What a minibinder needs to bind a Clostridium HK97 gp10 family protein

The binder covers a largely nonpolar stretch of helices and the exposed edge of an acidic strand on its target, an HK97 gp10 family phage protein from Clostridium. All structures are computed, and each mutation's effect is inferred from the predicted interface rather than measured.

Target: MLKDLHCVKSKFSAELPKLKTSMGKTLKDDIKRYTPRDSGRLAKSYKLKVTGDEIEVSTDVEYAPYVDNGHSAGSSFVKGVHMYDKAINNFHVKSDKLVNDFLDQVNPFK

Starting binder, 88 residues: MSEEDEELLRIMRDQMAELIRALAGIKIKDKNSDGDLNDPFKPAIERMFARIVPRFERLLRKRGLGPDEVFEVFRKKFKRALERYERR

Modelled complex:
Amino acid sequence: MLKDLHCVKSKFSAELPKLKTSMGKTLKDDIKRYTPRDSGRLAKSYKLKVTGDEIEVSTDVEYAPYVDNGHSAGSSFVKGVHMYDKAINNFHVKSDKLVNDFLDQVNPFK
Amino acid sequence: MSEEDEELLRIMRDQMAELIRALAGIKIKDKNSDGDLNDPFKPAIERMFARIVPRFERLLRKRGLGPDEVFEVFRKKFKRALERYERR
Repeated sequence: MLKDLHCVKSKFSAELPKLKTSMGKTLKDDIKRYTPRDSGRLAKSYKLKVTGDEIEVSTDVEYAPYVDNGHSAGSSFVKGVHMYDKAINNFHVKSDKLVNDFLDQVNPFK
Repeated sequence: MSEEDEELLRIMRDQMAELIRALAGIKIKDKNSDGDLNDPFKPAIERMFARIVPRFERLLRKRGLGPDEVFEVFRKKFKRALERYERR
């Protein structure tokens, strides 16, 4: 027997915000993990914003692009950390589990 | 196909679109970067969609639902959500 269709809608509406927050927090924590500790101000700067159509992890620290991409130091170049690319590459594995757990929670055929 | 099954399909269609829209809204914003950090993120979102659609298909097939036309609607809704992401 199908569950009450009202219950199917309400379960999804209750669980979707939790998924969005979990995914955003996972991304934020991964970026922080790959950010150098000697850049403590930067490692503490990441903010998560979750709205209807947005899951945004942001920073406004002026030197963040130089940490990510690298920078010139006199006649040499300091290699970038690439914390954003590393976090993005790791994120799809973790997000797959989060989405699968979400789909199990909202499954109308349980 | 019963009216209850048709209504469930409509609900799941709308839920899939909402989930895809939410996932397409994931982004990194470095306020001091000139580059678009979300370009490398787009392939990860595309891979995520490729995993989600078969999962919804399995749920529908377990109930005996899900003609190919229904899944084409899901693909169109995903494409629109991805286009919205690219404009951000």

Mutations are always in the binder, and residues with three-letter names belong to the target unless marked otherwise. Each variant is built on and compared with the parent, the best design so far.

1. Might changing glutamate 18 to methionine, arginine 55 to histidine and phenylalanine 56 to proline be expected to weaken binding? Yes, greatly; no reliable complex emerges. In the parent, position 18 on the binder's first helix touches Phe12 and Leu16, and 55 on its second forms a salt bridge with Asp104. Histidine probably cannot keep that bridge, and proline may disrupt the helix.

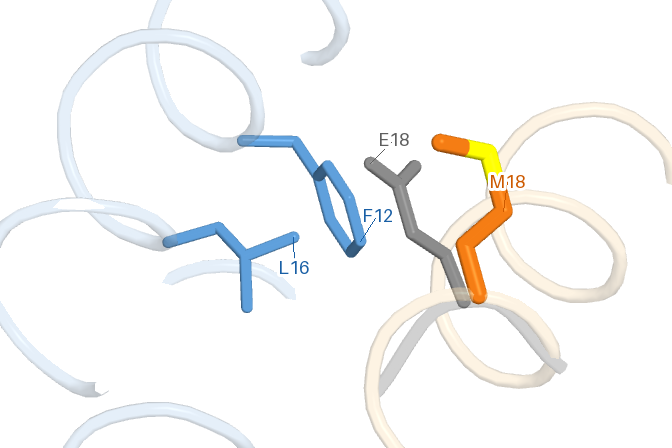
Glutamate 18 to methionine near Phe12 and Leu16, with the old side chain gray, the new one orange and target residues blue. Here and below, any dashes link polar atoms that lie close in one sampled model; the text follows the consensus of the predictions, so the two can differ.

2. May I ask whether isoleucine 26 to leucine, isoleucine 28 to glycine, methionine 48 to asparagine and leucine 59 to methionine are bad news for predicted binding? Yes, very bad, and the binder's placement becomes uncertain. The parent's strand isoleucines face Ile55 and Phe91 (from 26) and Leu27, Ile31, Tyr84 and Ile88 (from 28). Glycine probably leaves that pocket empty, while polar asparagine seems ill suited to Met23.

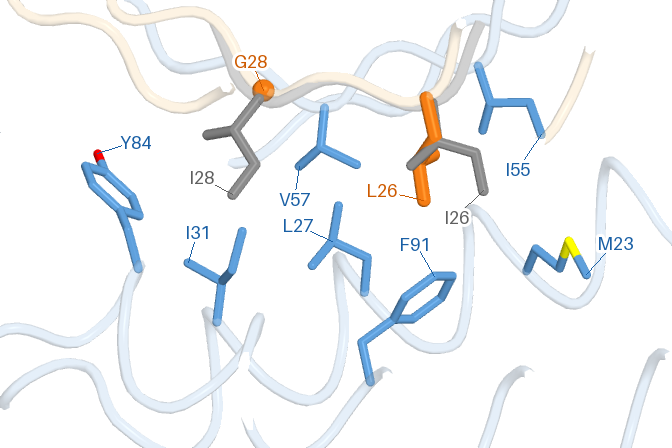
Isoleucine 26 to leucine and isoleucine 28 to glycine among Leu27, Ile31, Ile55, Tyr84 and Phe91.

3. Does the variant with isoleucine 11 to tyrosine, arginine 21 to tyrosine and proline 40 to lysine retain less predicted affinity? Yes, less. On the first helix, binder Tyr11 trades Leu5 for Val8 and Phe12, while position 21 still only grazes Asp53. Binder Lys40 gains a salt bridge with Asp85, but contacts with Phe102 and Pro108 disappear, perhaps because the bulky ring at 11 disturbs the helix's fit.

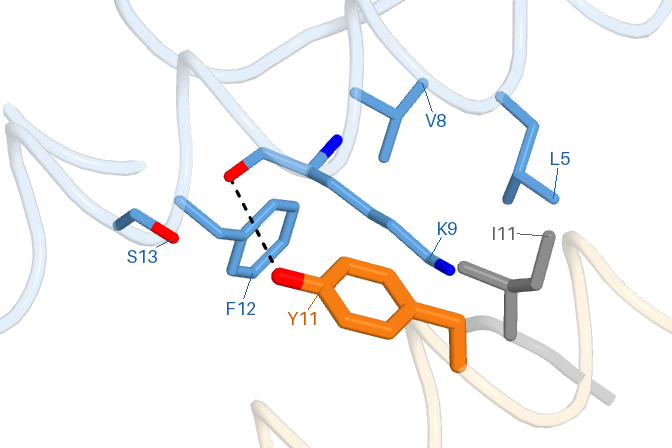
Isoleucine 11 to tyrosine beside Leu5, Val8, Lys9 and Phe12.

4. Is the variant with glutamine 15 to glutamate, lysine 29 to arginine, asparagine 32 to leucine and arginine 63 to glutamine modelled as a worse binder? Yes, far worse, with no dependable arrangement. The parent's Gln15 hydrogen-bonds to the backbone of Val8, and its loop residue Asn32 to those of Asp60 and Val61. Neither replacement side chain can donate such a bond, which may contribute.

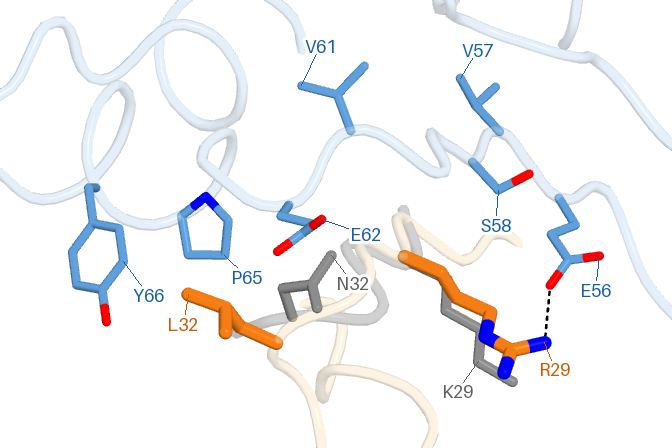
Lysine 29 to arginine and asparagine 32 to leucine near Glu56, Ser58, Val61 and Pro65.

5. How is predicted binding affected by methionine 12 to tyrosine, glutamate 18 to methionine and phenylalanine 41 to tyrosine? Negatively. Position 12 loses Pro108, while 18 keeps its partners. On the second helix, binder Phe41 lies against Leu27, Ile88 and Phe91, whereas tyrosine merely brushes Phe91. Its hydroxyl may be unwelcome in this greasy patch.

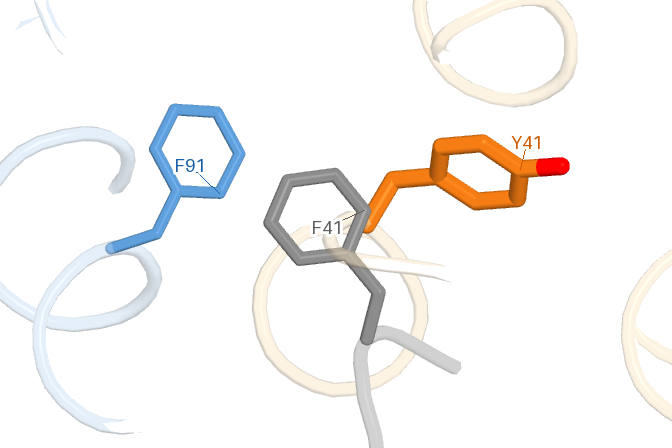
Phenylalanine 41 to tyrosine near Phe91, with the old binder overlaid on the new pose.

6. Might isoleucine 11 to valine, aspartate 30 to methionine, serine 33 to glycine and arginine 63 to histidine be expected to weaken binding? Yes, severely. Positions 11 and 63 keep their partners, and 33 remains marginal. At the end of the strand, methionine 30 loses the aspartate's hydrogen bond to Tyr84 and reaches toward Tyr46 and Val57. The binder shifts, possibly as a result.

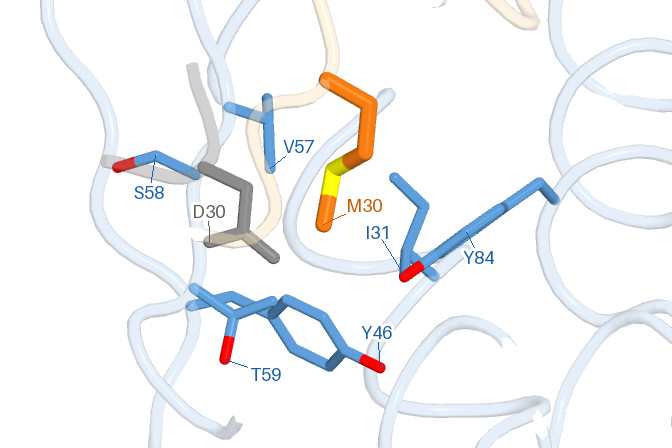
Aspartate 30 to methionine near Tyr46, Val57 and Tyr84, with the old binder overlaid on the new pose.

7. Are lysine 27 to arginine, alanine 44 to valine and arginine 47 to serine bad news for predicted binding? No, they are good news, and this variant becomes the parent. Binder Arg27 keeps the strand's backbone pairing and adds a salt bridge with Glu56 to that with Glu54. On the second helix, positions 44 and 47 previously just grazed His92; now both rest against it, and valine also reaches Phe91. Charge pairing and closer packing may both help.

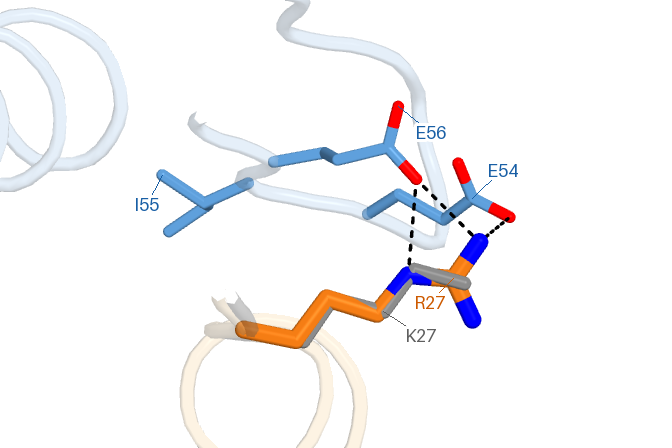
Lysine 27 to arginine beside Glu54, Ile55 and Glu56.

8. Does the variant with leucine 19 to lysine, arginine 55 to lysine, leucine 59 to tryptophan and arginine 84 to tyrosine retain less predicted affinity? Yes, much less, and no credible complex forms. Lysine 19 would bring charge to a nonpolar contact with Phe102, and tryptophan 59 could crowd Pro108 and Phe109. Position 84, on the third helix, has no lasting target contact in the parent.

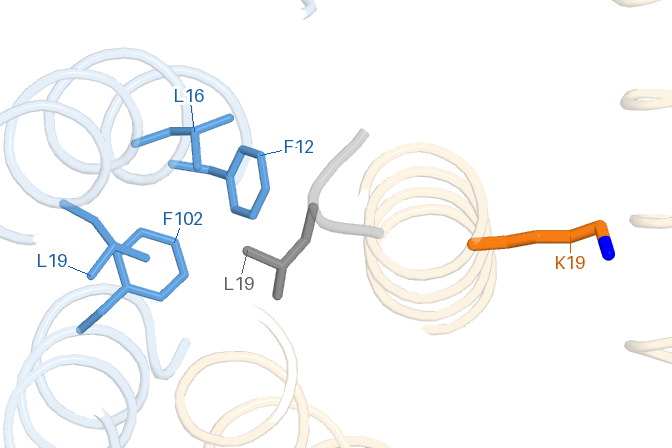
Leucine 19 to lysine near Phe12, Leu16 and Phe102, overlaid on the earlier design's pose.

9. Is the variant with lysine 29 to aspartate, aspartate 30 to threonine and phenylalanine 56 to tyrosine predicted to bind worse? No, they are comparable, and the parent stays. Binder Asp29 sits near the like-charged Glu56 but keeps its backbone bonds to Val57 and Thr59. Threonine 30 touches Tyr84 without the hydrogen bond, and tyrosine 56 settles against Leu103. Gains and losses may cancel.

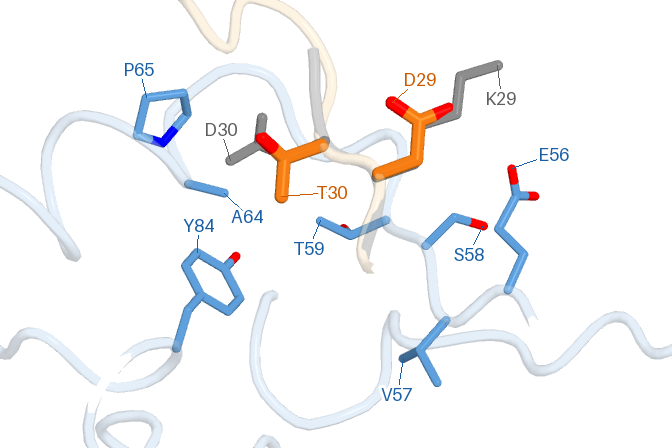
Lysine 29 to aspartate and aspartate 30 to threonine near Glu56, Thr59 and Tyr84.

10. How is modelled binding affected by leucine 8 to aspartate, isoleucine 11 to tyrosine, leucine 19 to phenylalanine and leucine 23 to tyrosine? Negatively. These first-helix residues find new partners: 8 bonds to His6, 11 reaches Ser13, 19 leaves Phe102 for the helix around Leu16, and 23 adds Phe91. However, the binder shifts and its Gln15 loses the bond to Val8. The larger rings may push the helix out of place.

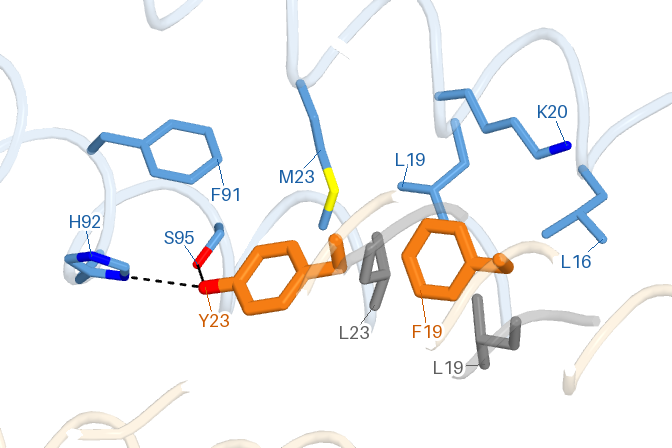
Leucine 19 to phenylalanine and leucine 23 to tyrosine near Leu16, Met23 and Phe91.

11. Might arginine 27 to tyrosine, lysine 29 to methionine, asparagine 32 to leucine and phenylalanine 56 to isoleucine be expected to weaken binding? Yes, greatly, leaving no trustworthy placement. Tyrosine cannot replace the salt bridges from 27 to Glu54 and Glu56, and both positive charges facing that acidic strand are gone. Leucine at loop position 32 is again a possible contributor.

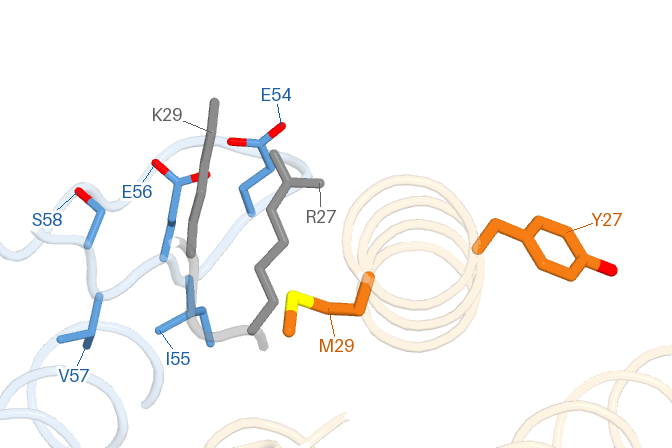
Arginine 27 to tyrosine and lysine 29 to methionine along Glu54 to Ser58, overlaid on the earlier design's pose.

12. May I ask whether glutamate 4 to phenylalanine, leucine 23 to lysine, arginine 27 to valine and aspartate 30 to leucine are bad news for predicted binding? Yes, very bad. Position 4 adds Leu5, but 23 leaves Met23 and 30 loses its hydrogen bond to Tyr84. Valine 27 has no salt bridges and pairs with the backbones of Asp53 and Ile55 instead of Ile55 and Val57, suggesting that the strand slips as the binder moves.

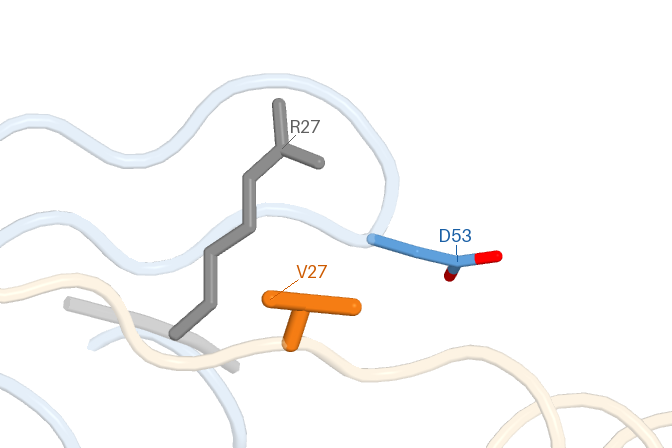
Arginine 27 to valine near Asp53, with the old binder overlaid on the new pose.

13. Does the variant with glutamate 4 to lysine, isoleucine 28 to alanine, lysine 31 to methionine and arginine 51 to lysine retain less predicted affinity? Yes, less. Position 4 loses Met1, while 31 still touches Asp60 and 51 still pairs with Asp96. The likeliest cause is alanine 28, which only skims the hydrophobic pocket that isoleucine fills.

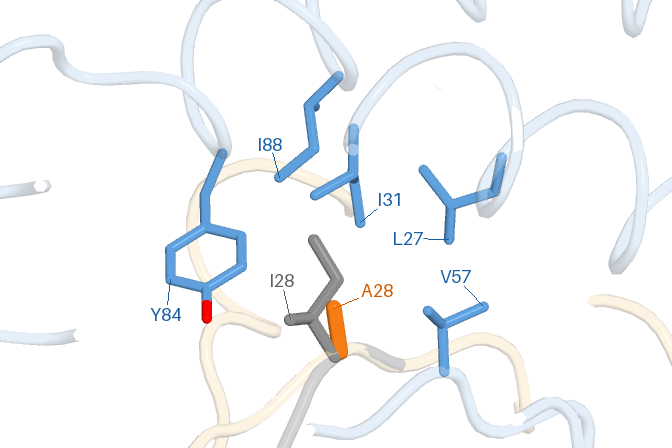
Isoleucine 28 to alanine among Leu27, Ile31, Val57, Tyr84 and Ile88.

14. Is the variant with glutamine 15 to methionine, lysine 29 to tyrosine, methionine 48 to proline and arginine 84 to proline modelled as a worse binder? Yes, worse. Tyrosine 29 preserves the strand pairing, but 15 loses its hydrogen bond to Val8, and 48 loses Met23 and Val99. Both prolines fall in helices and may strain the fold.

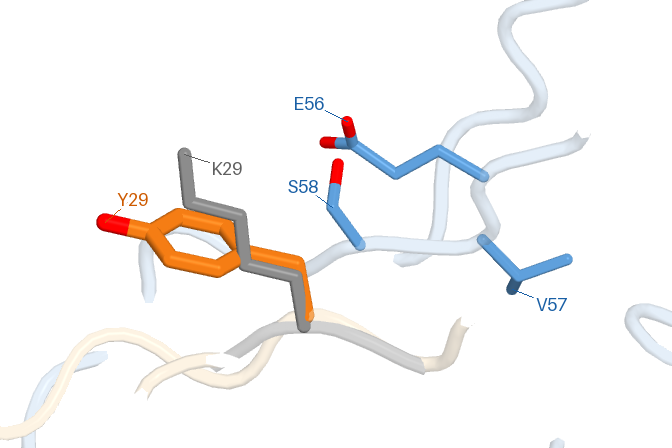
Lysine 29 to tyrosine beside Glu56, Val57 and Ser58.

15. How is predicted binding affected by glutamate 4 to threonine, leucine 23 to glutamine, serine 47 to arginine and arginine 51 to tyrosine? Very negatively, with no convincing complex. Glutamine would put a polar group against Met23, arginine restores a long side chain beside His92, and tyrosine cannot form the salt bridge with Asp96. Any of these could matter.

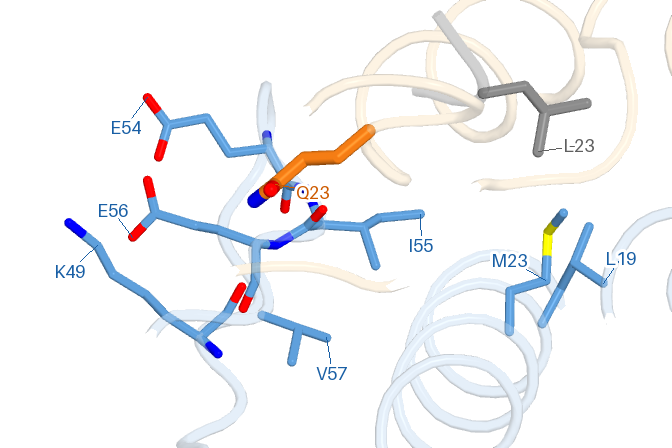
Leucine 23 to glutamine near the target's Leu19, Met23 and Ile55, overlaid on the earlier design's pose.

16. Might glutamine 15 to isoleucine, lysine 29 to threonine, aspartate 30 to methionine and lysine 31 to histidine be expected to weaken binding? Yes, sharply. Side-chain hydrogen bonds from 15 to Val8 and from 30 to Tyr84 vanish. The backbone bond to Thr59 passes from position 29 to 31, which leaves Asp60 and Glu62. This end of the strand probably fits less well.

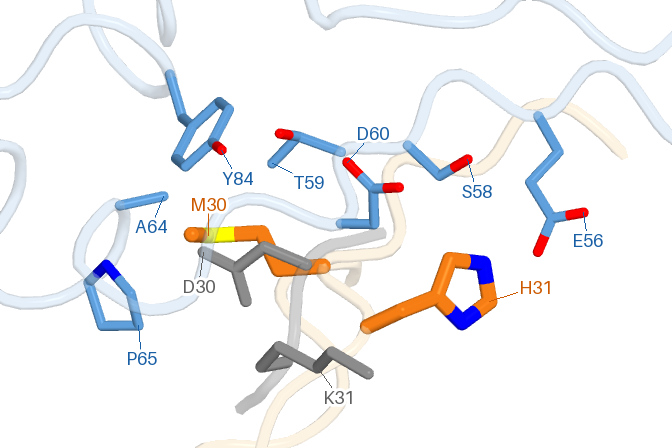
Lysine 31 to histidine and aspartate 30 to methionine near Ser58, Thr59, Pro65 and Tyr84.

17. Are glutamate 18 to valine, arginine 21 to glutamine, alanine 22 to isoleucine and leucine 59 to isoleucine bad news for predicted binding? No, neither good nor bad, so the parent stays. Valine 18 keeps Phe12 and Leu16, and isoleucine 22 adds Leu16. That packing may offset losing the salt bridge from 21 to Asp53, the contact from 59 to Pro108 and the bond from binder Gln15 to Val8.

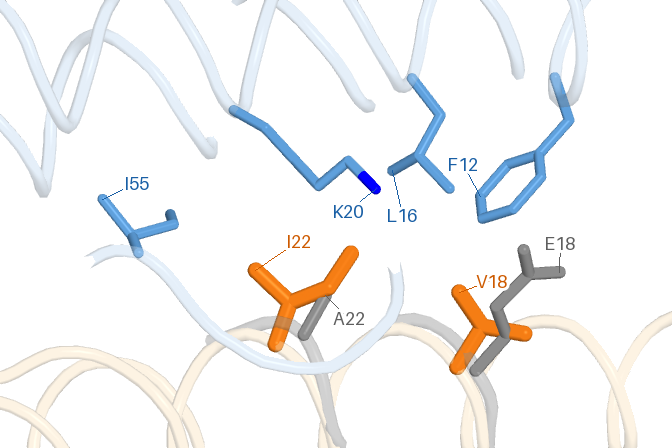
Alanine 22 to isoleucine and glutamate 18 to valine near Phe12, Leu16 and Lys20.

18. Does the variant with arginine 21 to leucine, isoleucine 26 to tryptophan and arginine 84 to lysine retain less predicted affinity? Yes, far less, and its position is unresolved. Variant 17 tolerates losing the Asp53 bridge, and 84 lies off the interface. Suspicion therefore falls on tryptophan 26, probably too large for the space among Leu27, Ile55 and Phe91.

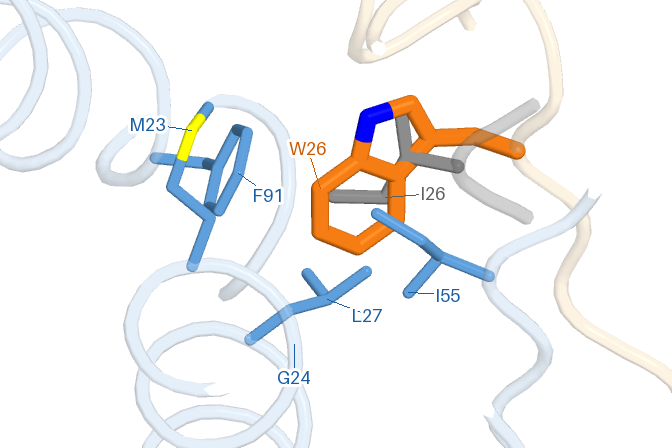
Isoleucine 26 to tryptophan among Met23, Leu27, Ile55 and Phe91.

19. Is the variant with lysine 29 to aspartate, proline 40 to lysine, phenylalanine 41 to leucine and arginine 63 to histidine predicted to bind worse? No, better, and it replaces the parent. Binder Asp29 keeps its backbone bonds despite nearby Glu56. Lysine 40 exchanges packing on Ile88 for a salt bridge with Asp85, leucine 41 retains Ile88 and Phe91, and histidine 63 retains Phe109. The first helix also gains contacts with Pro108 and Phe109. No mutation earns sole credit, since all but the leucine also appear in variants that do not improve.

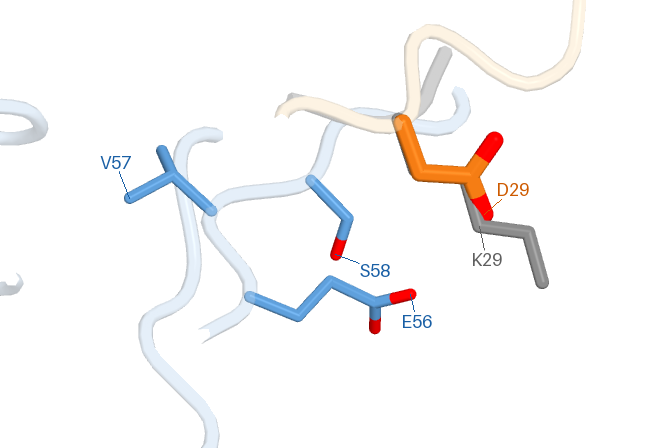
Lysine 29 to aspartate beside Glu56, Val57 and Ser58.

The best design overall is variant 19, which carries the mutations of variant 7 as well. Its interface is confidently modelled, and it is predicted to bind better than the starting binder.

Final binder: MSEEDEELLRIMRDQMAELIRALAGIRIDDKNSDGDLNDKLKPVIESMFARIVPRFERLLRKHGLGPDEVFEVFRKKFKRALERYERR

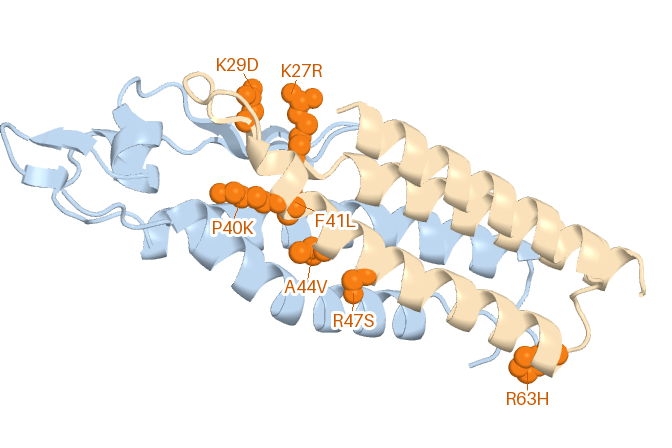
The final complex, with the target pale blue, the binder pale orange and side chains that differ from the start as orange spheres.

The predictions favor a binder strand paired with the target's backbone from Ile55 to Thr59. They favor isoleucines at binder positions 26 and 28 to fill the adjoining hydrophobic surface, and arginine at 27 facing the glutamates. Position 29 seems to act mainly through its backbone. Position 30 suits a small polar residue beside Tyr84, and the best design keeps hydrogen-bond donors at 15 and 32.

Along the helices, the favored pattern is moderately sized nonpolar residues at 8, 11, 12, 19, 41, 44 and 59, serine at 47 beside His92, and positive charges at 40, 51 and 55 opposite Asp85, Asp96 and Asp104. The predictions argue against shrinking 28, bulky rings at 11 or 26, large nonpolar residues at 30, charge at 19 or 23, and new prolines within helices. Because the mutations come in groups, each of these preferences remains an inference.